Side-chain changes in a minibinder against a bacterial Post-SET domain-containing protein

A site made mostly of loops poses a mixed chemical problem: exposed backbone groups, charged side chains and nonpolar patches lie close together, and a binder must compensate for the water it displaces from each. Here the site belongs to a bacterial Post-SET domain-containing protein, and the binder is a helical minibinder of 82 residues. All structures and binding outcomes are computed predictions, not measurements.

Target sequence: MQLASYRSPKTVVRQSRIVGRGLFATEPIVRDEIVCVKGGHLLDKTSLERLKAVVNDADMQIADDLFLAPTTAEEFESVMMFLNHSCEPNVGVQGQIAFVAMRDVAAGEELTLDYATIDHDAEPMPCRCGASTCRRLVTGRDWQLPALQRKYEGYFAWHLQRRMRIGQ

Starting binder: MSELEELENDPKFQKKLIKIHEAFEKTKDEEKARKLYKEAIKEYYKAMGLEGEESEEDIEKSFEKLIRYFVKFEKGEKPRNI

Predicted complex (target, then binder):
């Protein structure tokens, strides 16, 4: 059974000026086109902690205690989407696991996501994405910022949209 | 949620974390970053009238999570993969 993430054939993994490897457009991608769909195993937090030495920090949260992640080193490359964080992203979330261009993207651009649109239980992470609006620190509570809620309206993962509706 | 988790999400404390990361960026000194982090937490607890209520063990655990990301980031490695 294949658990790989989908990466659009219009993309390629390259070295990033942001950090490590990133995902890049190889041809124009139109607004709302799907660029990734997250795959992996469904794991709770306890299972992730047990596996972290093997899979690195390669998980994505999809609910309070549910994550999608590789479970072996061999799965790492196929389960990764390679979407780096940017405080001025061009990718957003539709539903829970689909990632779409939020605007037209030219060939050669890096595809990036503001992790505020997916994270609640994330540890604070430094950021040097280069954007003039760079927050310098990205946290699991950034989705609570009113400016980001307006900026990314319609592009938050469902578990965060639910939290916004119930005020938590 | 522990008091340290809520502190990590406090905007004033987050500004101190940014300064600690900037200092680590320049010096690459983990022990200095640890000292600055512990001092920032103790100052926050004192300002809230909670001096002496912080757990040294919990502070160490939270620092170890934080410094892993700083170290990875300064080596050009992704602290988080998705």
């Amino acid at each position: 059974m294949q658990l790989a993430s989908y990466r659009s054939p219009k993309t390629v993994v390259r070295q990033s000026r942001i950090v490590g490897r990133g995902l890049f457009a190889t041809e124009p991608i139109v607004r709302d086109e799907i660029v990734c769909v997250k795959g992996g195993h469904l794991l709770d937090k306890t299972s992730l902690e047990r596996l972290k030495a093997v899979v690195n920090d390669a998980d994505m949260q999809i609910a309070d205690d549910l994550f999608l992640a590789p479970t072996t080193a061999e799965e790492f490359e196929s389960v990764m989407m390679f979407l780096n964080h940017s405080c001025e992203p061009n990718v957003g979330v539709q539903g829970q696991i689909a990632f779409v261009a939020m605007r037209d993207v030219a060939a050669g651009e890096e595809l990036t996501l503001d992790y505020a649109t997916i994270d609640h239980d994330a540890e604070p992470m430094p950021c040097r994405c280069g954007a003039s609006t760079c927050r310098r620190l990205v946290t699991g509570r950034d989705w609570q910022l009113p400016a980001l809620q307006r900026k990314y309206e319609g592009y938050f993962a469902w578990h965060l949209q639910r939290r916004m509706r119930i005020g938590q | 949620m522990s008091e340290l988790e809520e502190l990590e999400n406090d905007p004033k404390f987050q500004k101190k974390l940014i300064k600690i990361h900037e200092a680590f960026e320049k010096t690459k000194d983990e022990e200095k970053a640890r000292k600055l982090y512990k001092e920032a937490i103790k100052e926050y607890y004192k300002a809230m009238g909670l001096e002496g209520e912080e757990s040294e063990e919990d502070i160490e655990k939270s620092f170890e999570k934080l410094i892993r990301y700083f170290v990875k980031f300064e080596k050009g490695e992704k602290p988080r993969n998705i």

Each trial mutates the parent sequence, meaning the best binder so far, and is compared with it. Residues belong to the binder unless assigned to the target.

With Asn81Gln, the binder is expected to bind less tightly. Asn81, in the C-terminal loop, makes a main-chain hydrogen bond with target Asp57 and rests against target Phe76 and Met80. Glutamine keeps the amide but adds a methylene, which may spoil the fit; the variant cannot be placed reliably.

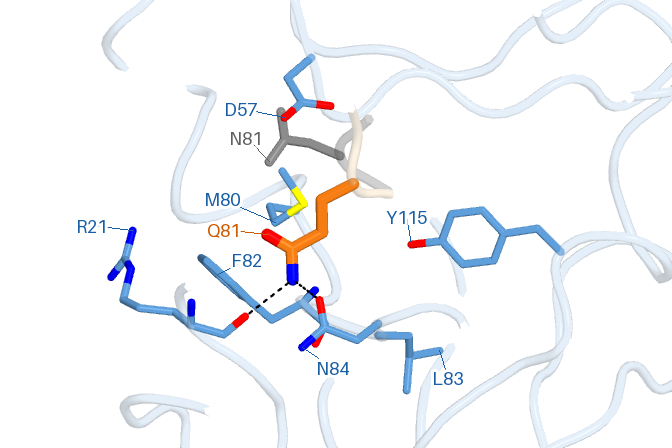
Asn81Gln near target Asp57, Met80 and Phe82, with the old side chain gray, the new one orange and target residues blue. Each close-up shows one of several predicted models, with close polar atoms joined by dashes; the text goes by what most predictions agree on, which may be fewer bonds.

The variant combining Glu25His and Ile82Ala is predicted to be a far weaker binder than the parent sequence. Glu25, in helix 2, forms a salt bridge with target Arg128, while the terminal Ile82 pairs with the backbone of target Met81 and contacts target Met81, Tyr115 and Ile118. Both a charge and nonpolar bulk are removed, but their effects cannot be separated, and the new binding geometry is uncertain.

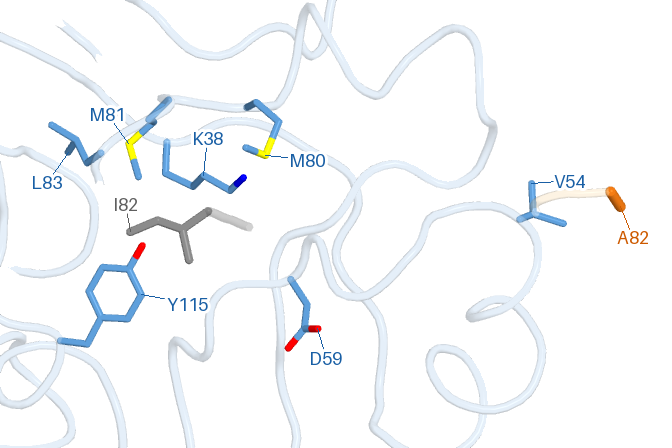
Ile82Ala, with the variant laid onto the earlier design's pose, near target Met80, Met81 and Tyr115.

For Tyr69His with Ile82Ala, the prediction is much worse binding. Tyr69, in helix 4, lies against target Glu123 and Met125, and again the variant has no dependable placement. Ile82Ala is common to both double mutants and is a plausible cause, though it is not tested alone.

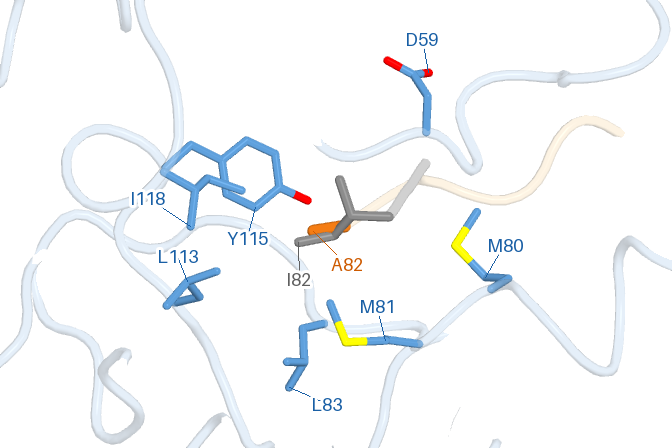
Ile82Ala among target Met81, Tyr115 and Ile118.

Here Gly76Glu lowers predicted binding. Gly76, in the C-terminal loop, shares a backbone hydrogen bond with target Gly20. Glycine allows close approaches and backbone angles that glutamate tolerates poorly, a possible explanation that the variant's uncertain model cannot confirm.

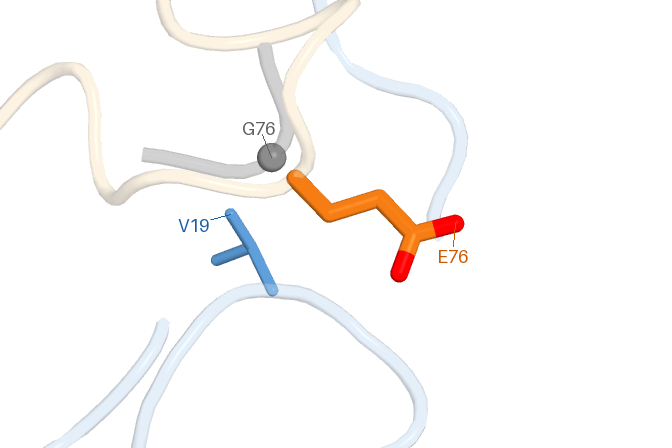
Gly76Glu beside target Val19.

The computed effect of Phe73Leu is to strengthen the interaction with the target. In helix 4, Phe73 contacts target Pro126, Cys127 and Arg128; leucine keeps the proline and arginine contacts. Elsewhere, Lys72 and Asn81 gain hydrogen bonds to target Asn56, and Ile82 exchanges packing against target Met81 for a backbone hydrogen bond with target Phe82. The smaller side chain may let neighboring segments settle more closely. Phe73Leu enters the parent sequence.

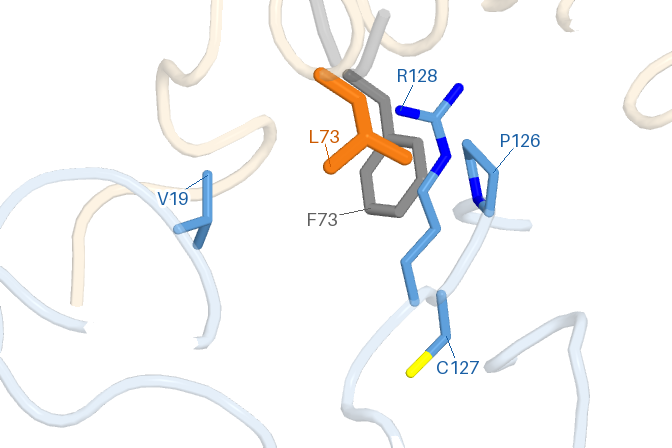
Phe73Leu with target Pro126, Cys127 and Arg128.

With His21Thr, binding is expected to be much weaker. His21, in helix 2, rests on target Pro126, whereas threonine finds no lasting partner, probably because it is too short. Helix 1 also shifts its contacts, leaving target Pro124 and Arg141 for target Pro146 and Arg150.

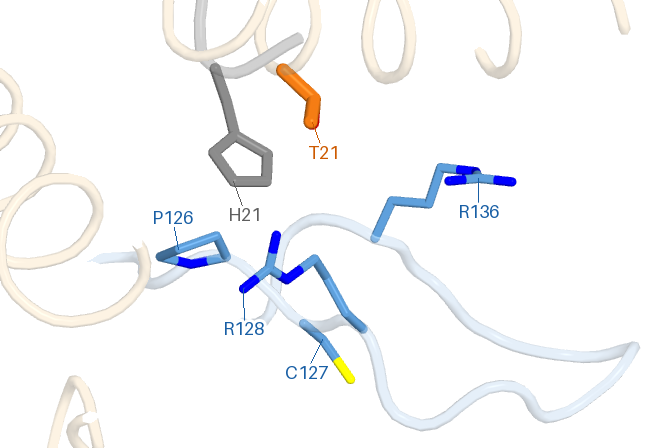
His21Thr near target Pro126, Arg128 and Arg136.

The Glu25Tyr variant is modelled as a far weaker binder than the parent sequence. Tyrosine still touches target Arg128 but cannot form glutamate's salt bridge, and the contacts of helix 1 again rearrange. This suggests that the arginine needs an opposite charge more than a broad surface.

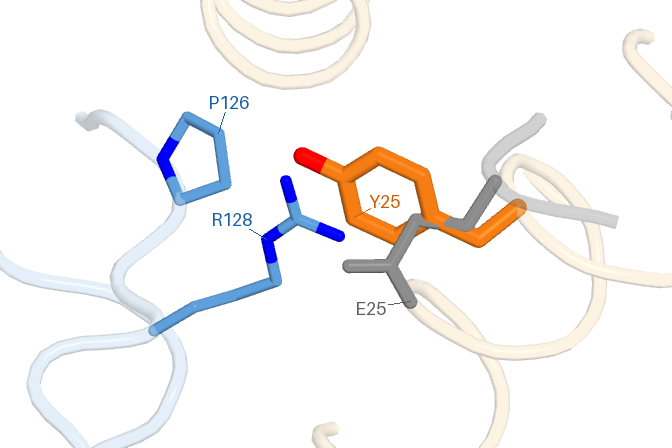
Glu25Tyr beside target Pro126 and Arg128.

For Glu5Asp with Tyr69Asp, the prediction is better binding. Position 5, in helix 1, has no persistent target contact before or after. Tyr69 spans target Glu123 through Pro126, while aspartate touches only the proline. Among other changes, Leu73 gains a backbone hydrogen bond to target Arg128 and Glu25 a salt bridge with target Arg136, while Lys72 loses its bond to target Asn56. Removing the ring may permit this adjustment, but neither mutation is isolated. Both are carried forward.

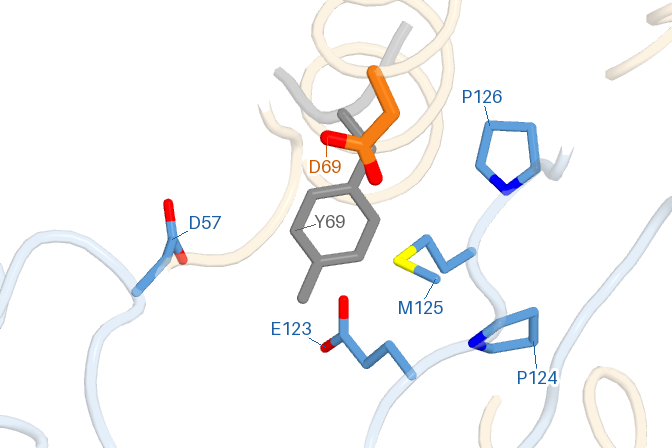
Tyr69Asp alongside target Glu123, Pro124, Met125 and Pro126.

Here Lys65His sharply lowers computed binding. Lys65, in helix 4, forms a salt bridge with target Glu123. Histidine is shorter and mostly neutral, so it probably cannot sustain that pairing, although the variant's position on the target is unresolved.

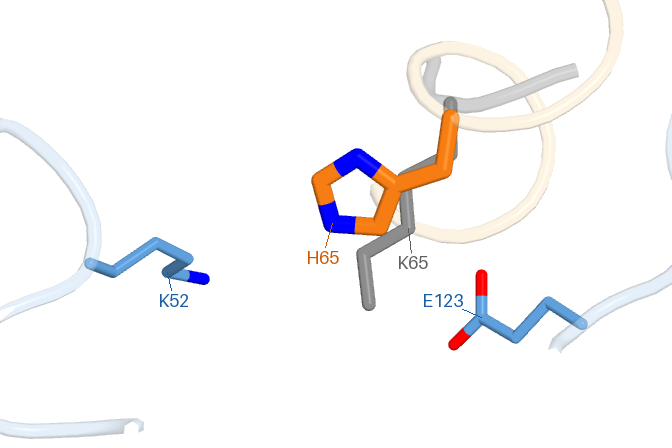
Lys65His, with the variant laid onto the earlier design's pose, near target Lys52 and Glu123.

The predicted effect of Lys72Met is to weaken the interaction greatly. Lys72, also in helix 4, pairs with the carboxylate of target Asp57. Methionine offers a similarly flexible chain without the charge, which points to the salt bridge as the loss, though no trustworthy model of the complex results.

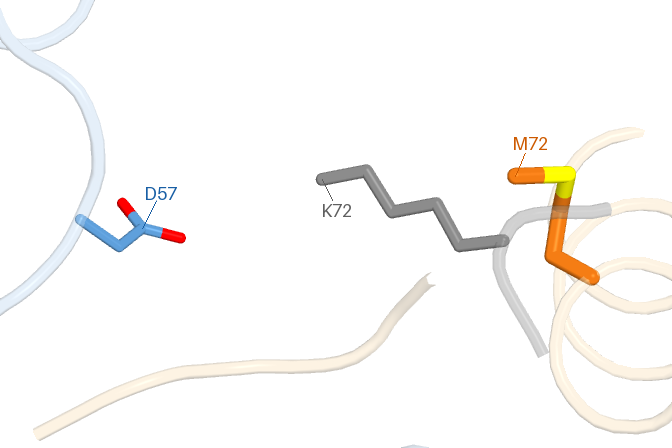
Lys72Met beside target Asp57.

With Ile18Val, the binder is expected to bind much less tightly. Ile18, in helix 2, reaches target Arg136 and Leu137; valine, one carbon smaller, reaches only the arginine. The distant Ile82 also loses its backbone bond with target Phe82 and picks up target Lys38 and Met81. Lost nonpolar contact with the leucine may therefore be only part of the cost.

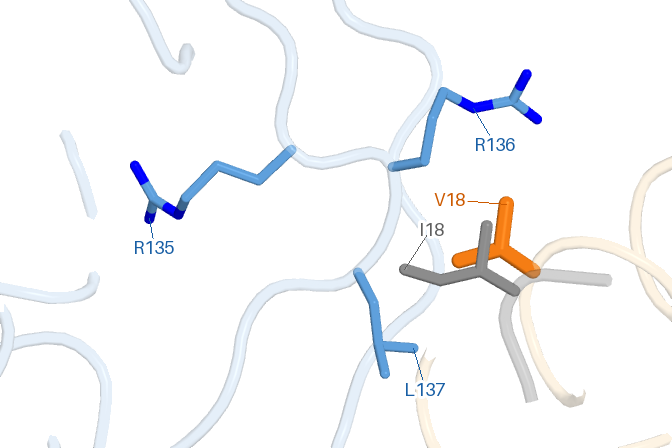
Ile18Val near target Arg135, Arg136 and Leu137.

The Asn81Tyr variant is predicted to be a much weaker binder than the parent sequence. Asn81 now hydrogen-bonds to the backbone of target Asn56 and Asp57 and nestles against target Ala58, Phe76 and Met80. An aromatic ring is probably too large for this space, but the variant's own contacts cannot be assigned with confidence.

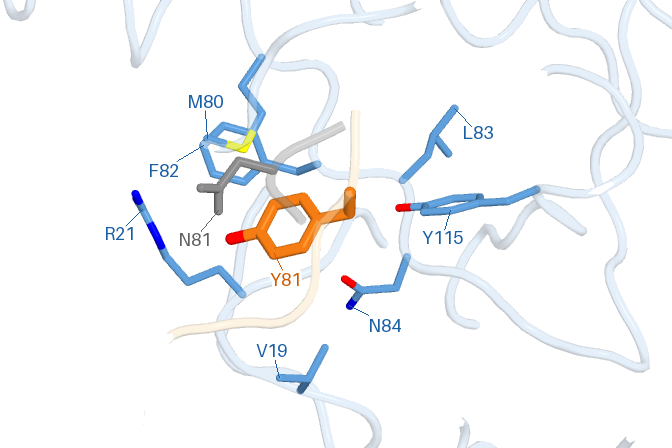
Asn81Tyr among target Arg21, Met80, Phe82 and Tyr115.

For His21Tyr with Phe70Tyr, the prediction is far worse binding. Both original rings, from helices 2 and 4, lie against target Pro126. Each tyrosine hydrogen-bonds to target Arg128, but position 70 leaves the proline and Leu73 loses its backbone bond to that arginine. The new bonds may displace a better arrangement; neither mutation can be blamed individually.

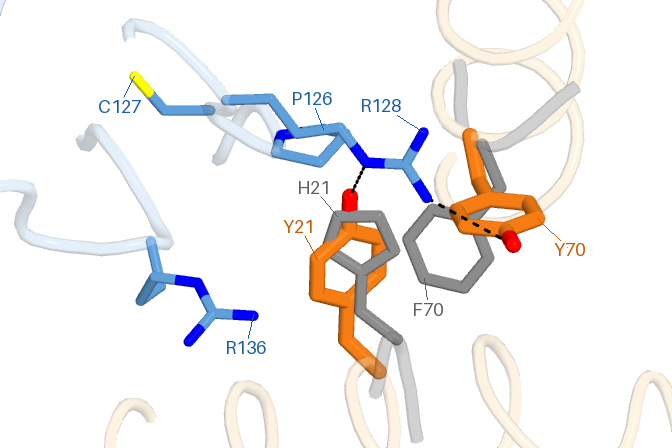
His21Tyr and Phe70Tyr around target Pro126, Cys127 and Arg128.

Here Pro79Ile raises predicted binding. Pro79, in the C-terminal loop, contacts target Met125, and isoleucine extends that contact to target Pro126, although His21 loses touch with target Arg128. The branched side chain plausibly covers more of this nonpolar patch, and release of proline's backbone constraint may also help. Pro79Ile joins the parent sequence.

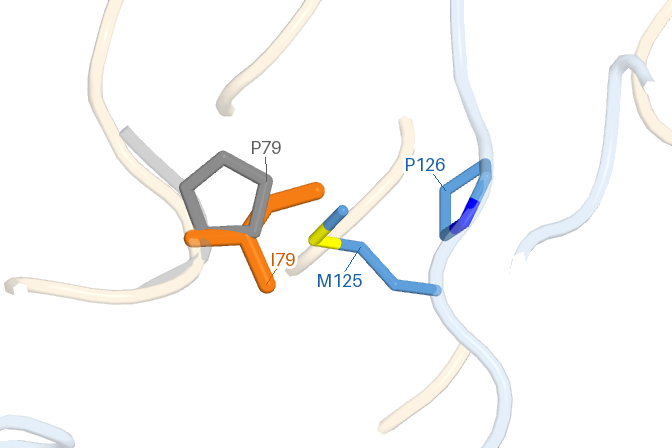
Pro79Ile beside target Met125 and Pro126.

The modelled effect of Asp69Glu is to weaken the interaction with the target. Both acids touch target Pro126, so the contacts do not explain why the longer one fares worse.

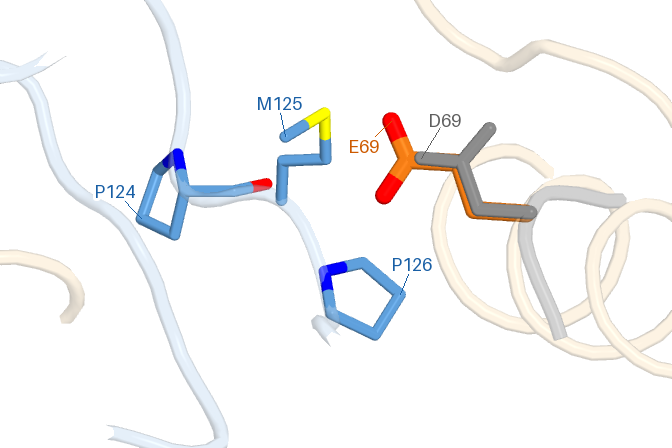
Asp69Glu near target Pro124, Met125 and Pro126.

With Glu77Asp, the binder is expected to bind about as tightly as before. Either loop residue only grazes target Val19, so shortening the side chain probably disturbs little. The parent sequence keeps Glu77.

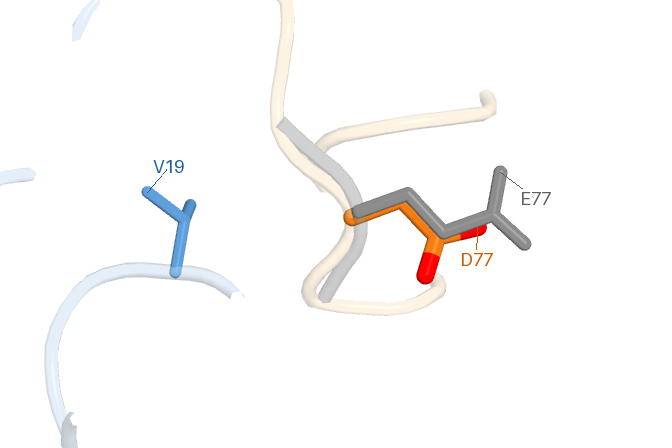
Glu77Asp beside target Val19.

The Asn81Met variant is computed to be a weaker binder than the parent sequence. Methionine retains contact with target Ala58 and Met80 but loses target Phe76 and the hydrogen bonds to target Asn56 and Asp57, while Ile82 regains contact with target Met81. Taken with the glutamine and tyrosine results, this suggests that the position needs a short polar side chain.

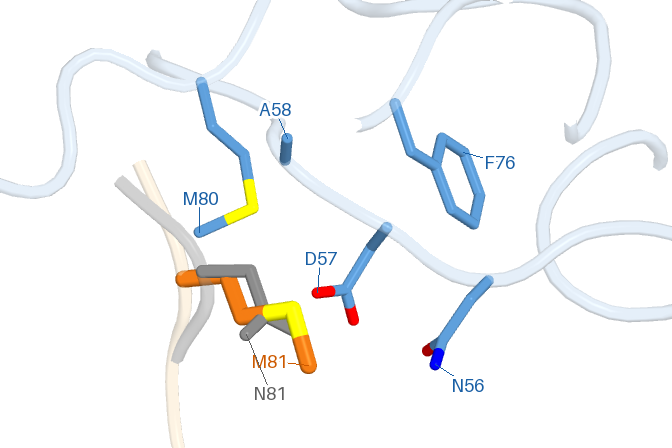
Asn81Met among target Asn56, Asp57, Ala58, Phe76 and Met80.

The best design in the series carries Glu5Asp, Tyr69Asp, Phe73Leu and Pro79Ile. It is predicted to bind far better than the starting binder, and its interface is modelled with confidence.

Final binder: MSELDELENDPKFQKKLIKIHEAFEKTKDEEKARKLYKEAIKEYYKAMGLEGEESEEDIEKSFEKLIRDFVKLEKGEKIRNI

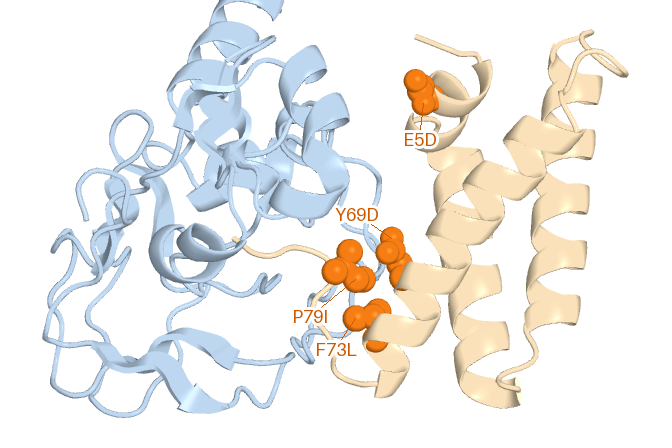
The whole final complex, with the target pale blue, the binder pale orange and side chains that differ from the start as orange spheres.

The predictions favor a binder that surrounds target Pro126 with side chains of suitable size: the rings of His21 and Phe70, leucine rather than phenylalanine at 73, and isoleucine rather than proline at 79. Aspartate is preferred to glutamate at 69, and isoleucine to valine at 18. They also favor matched charges, with Glu25 facing target Arg128 and lysines at 65 and 72 near target Glu123 and Asp57, although neither lysine retains its salt bridge in the final model.

In the C-terminal loop, the predictions favor backbone hydrogen bonding through glycine at 76 and asparagine at 81, and probably a substantial nonpolar residue at 82 against target Tyr115 and Ile118. Glu74, Lys78 and Arg80 add polar contacts with target Arg128, Asn84 and Asp119, respectively, but are untested. The changes to avoid, on these predictions, are neutralizing 25, 65 or 72, shortening 18 or 21, enlarging 76 or 81, and placing tyrosines at 21 and 70 together.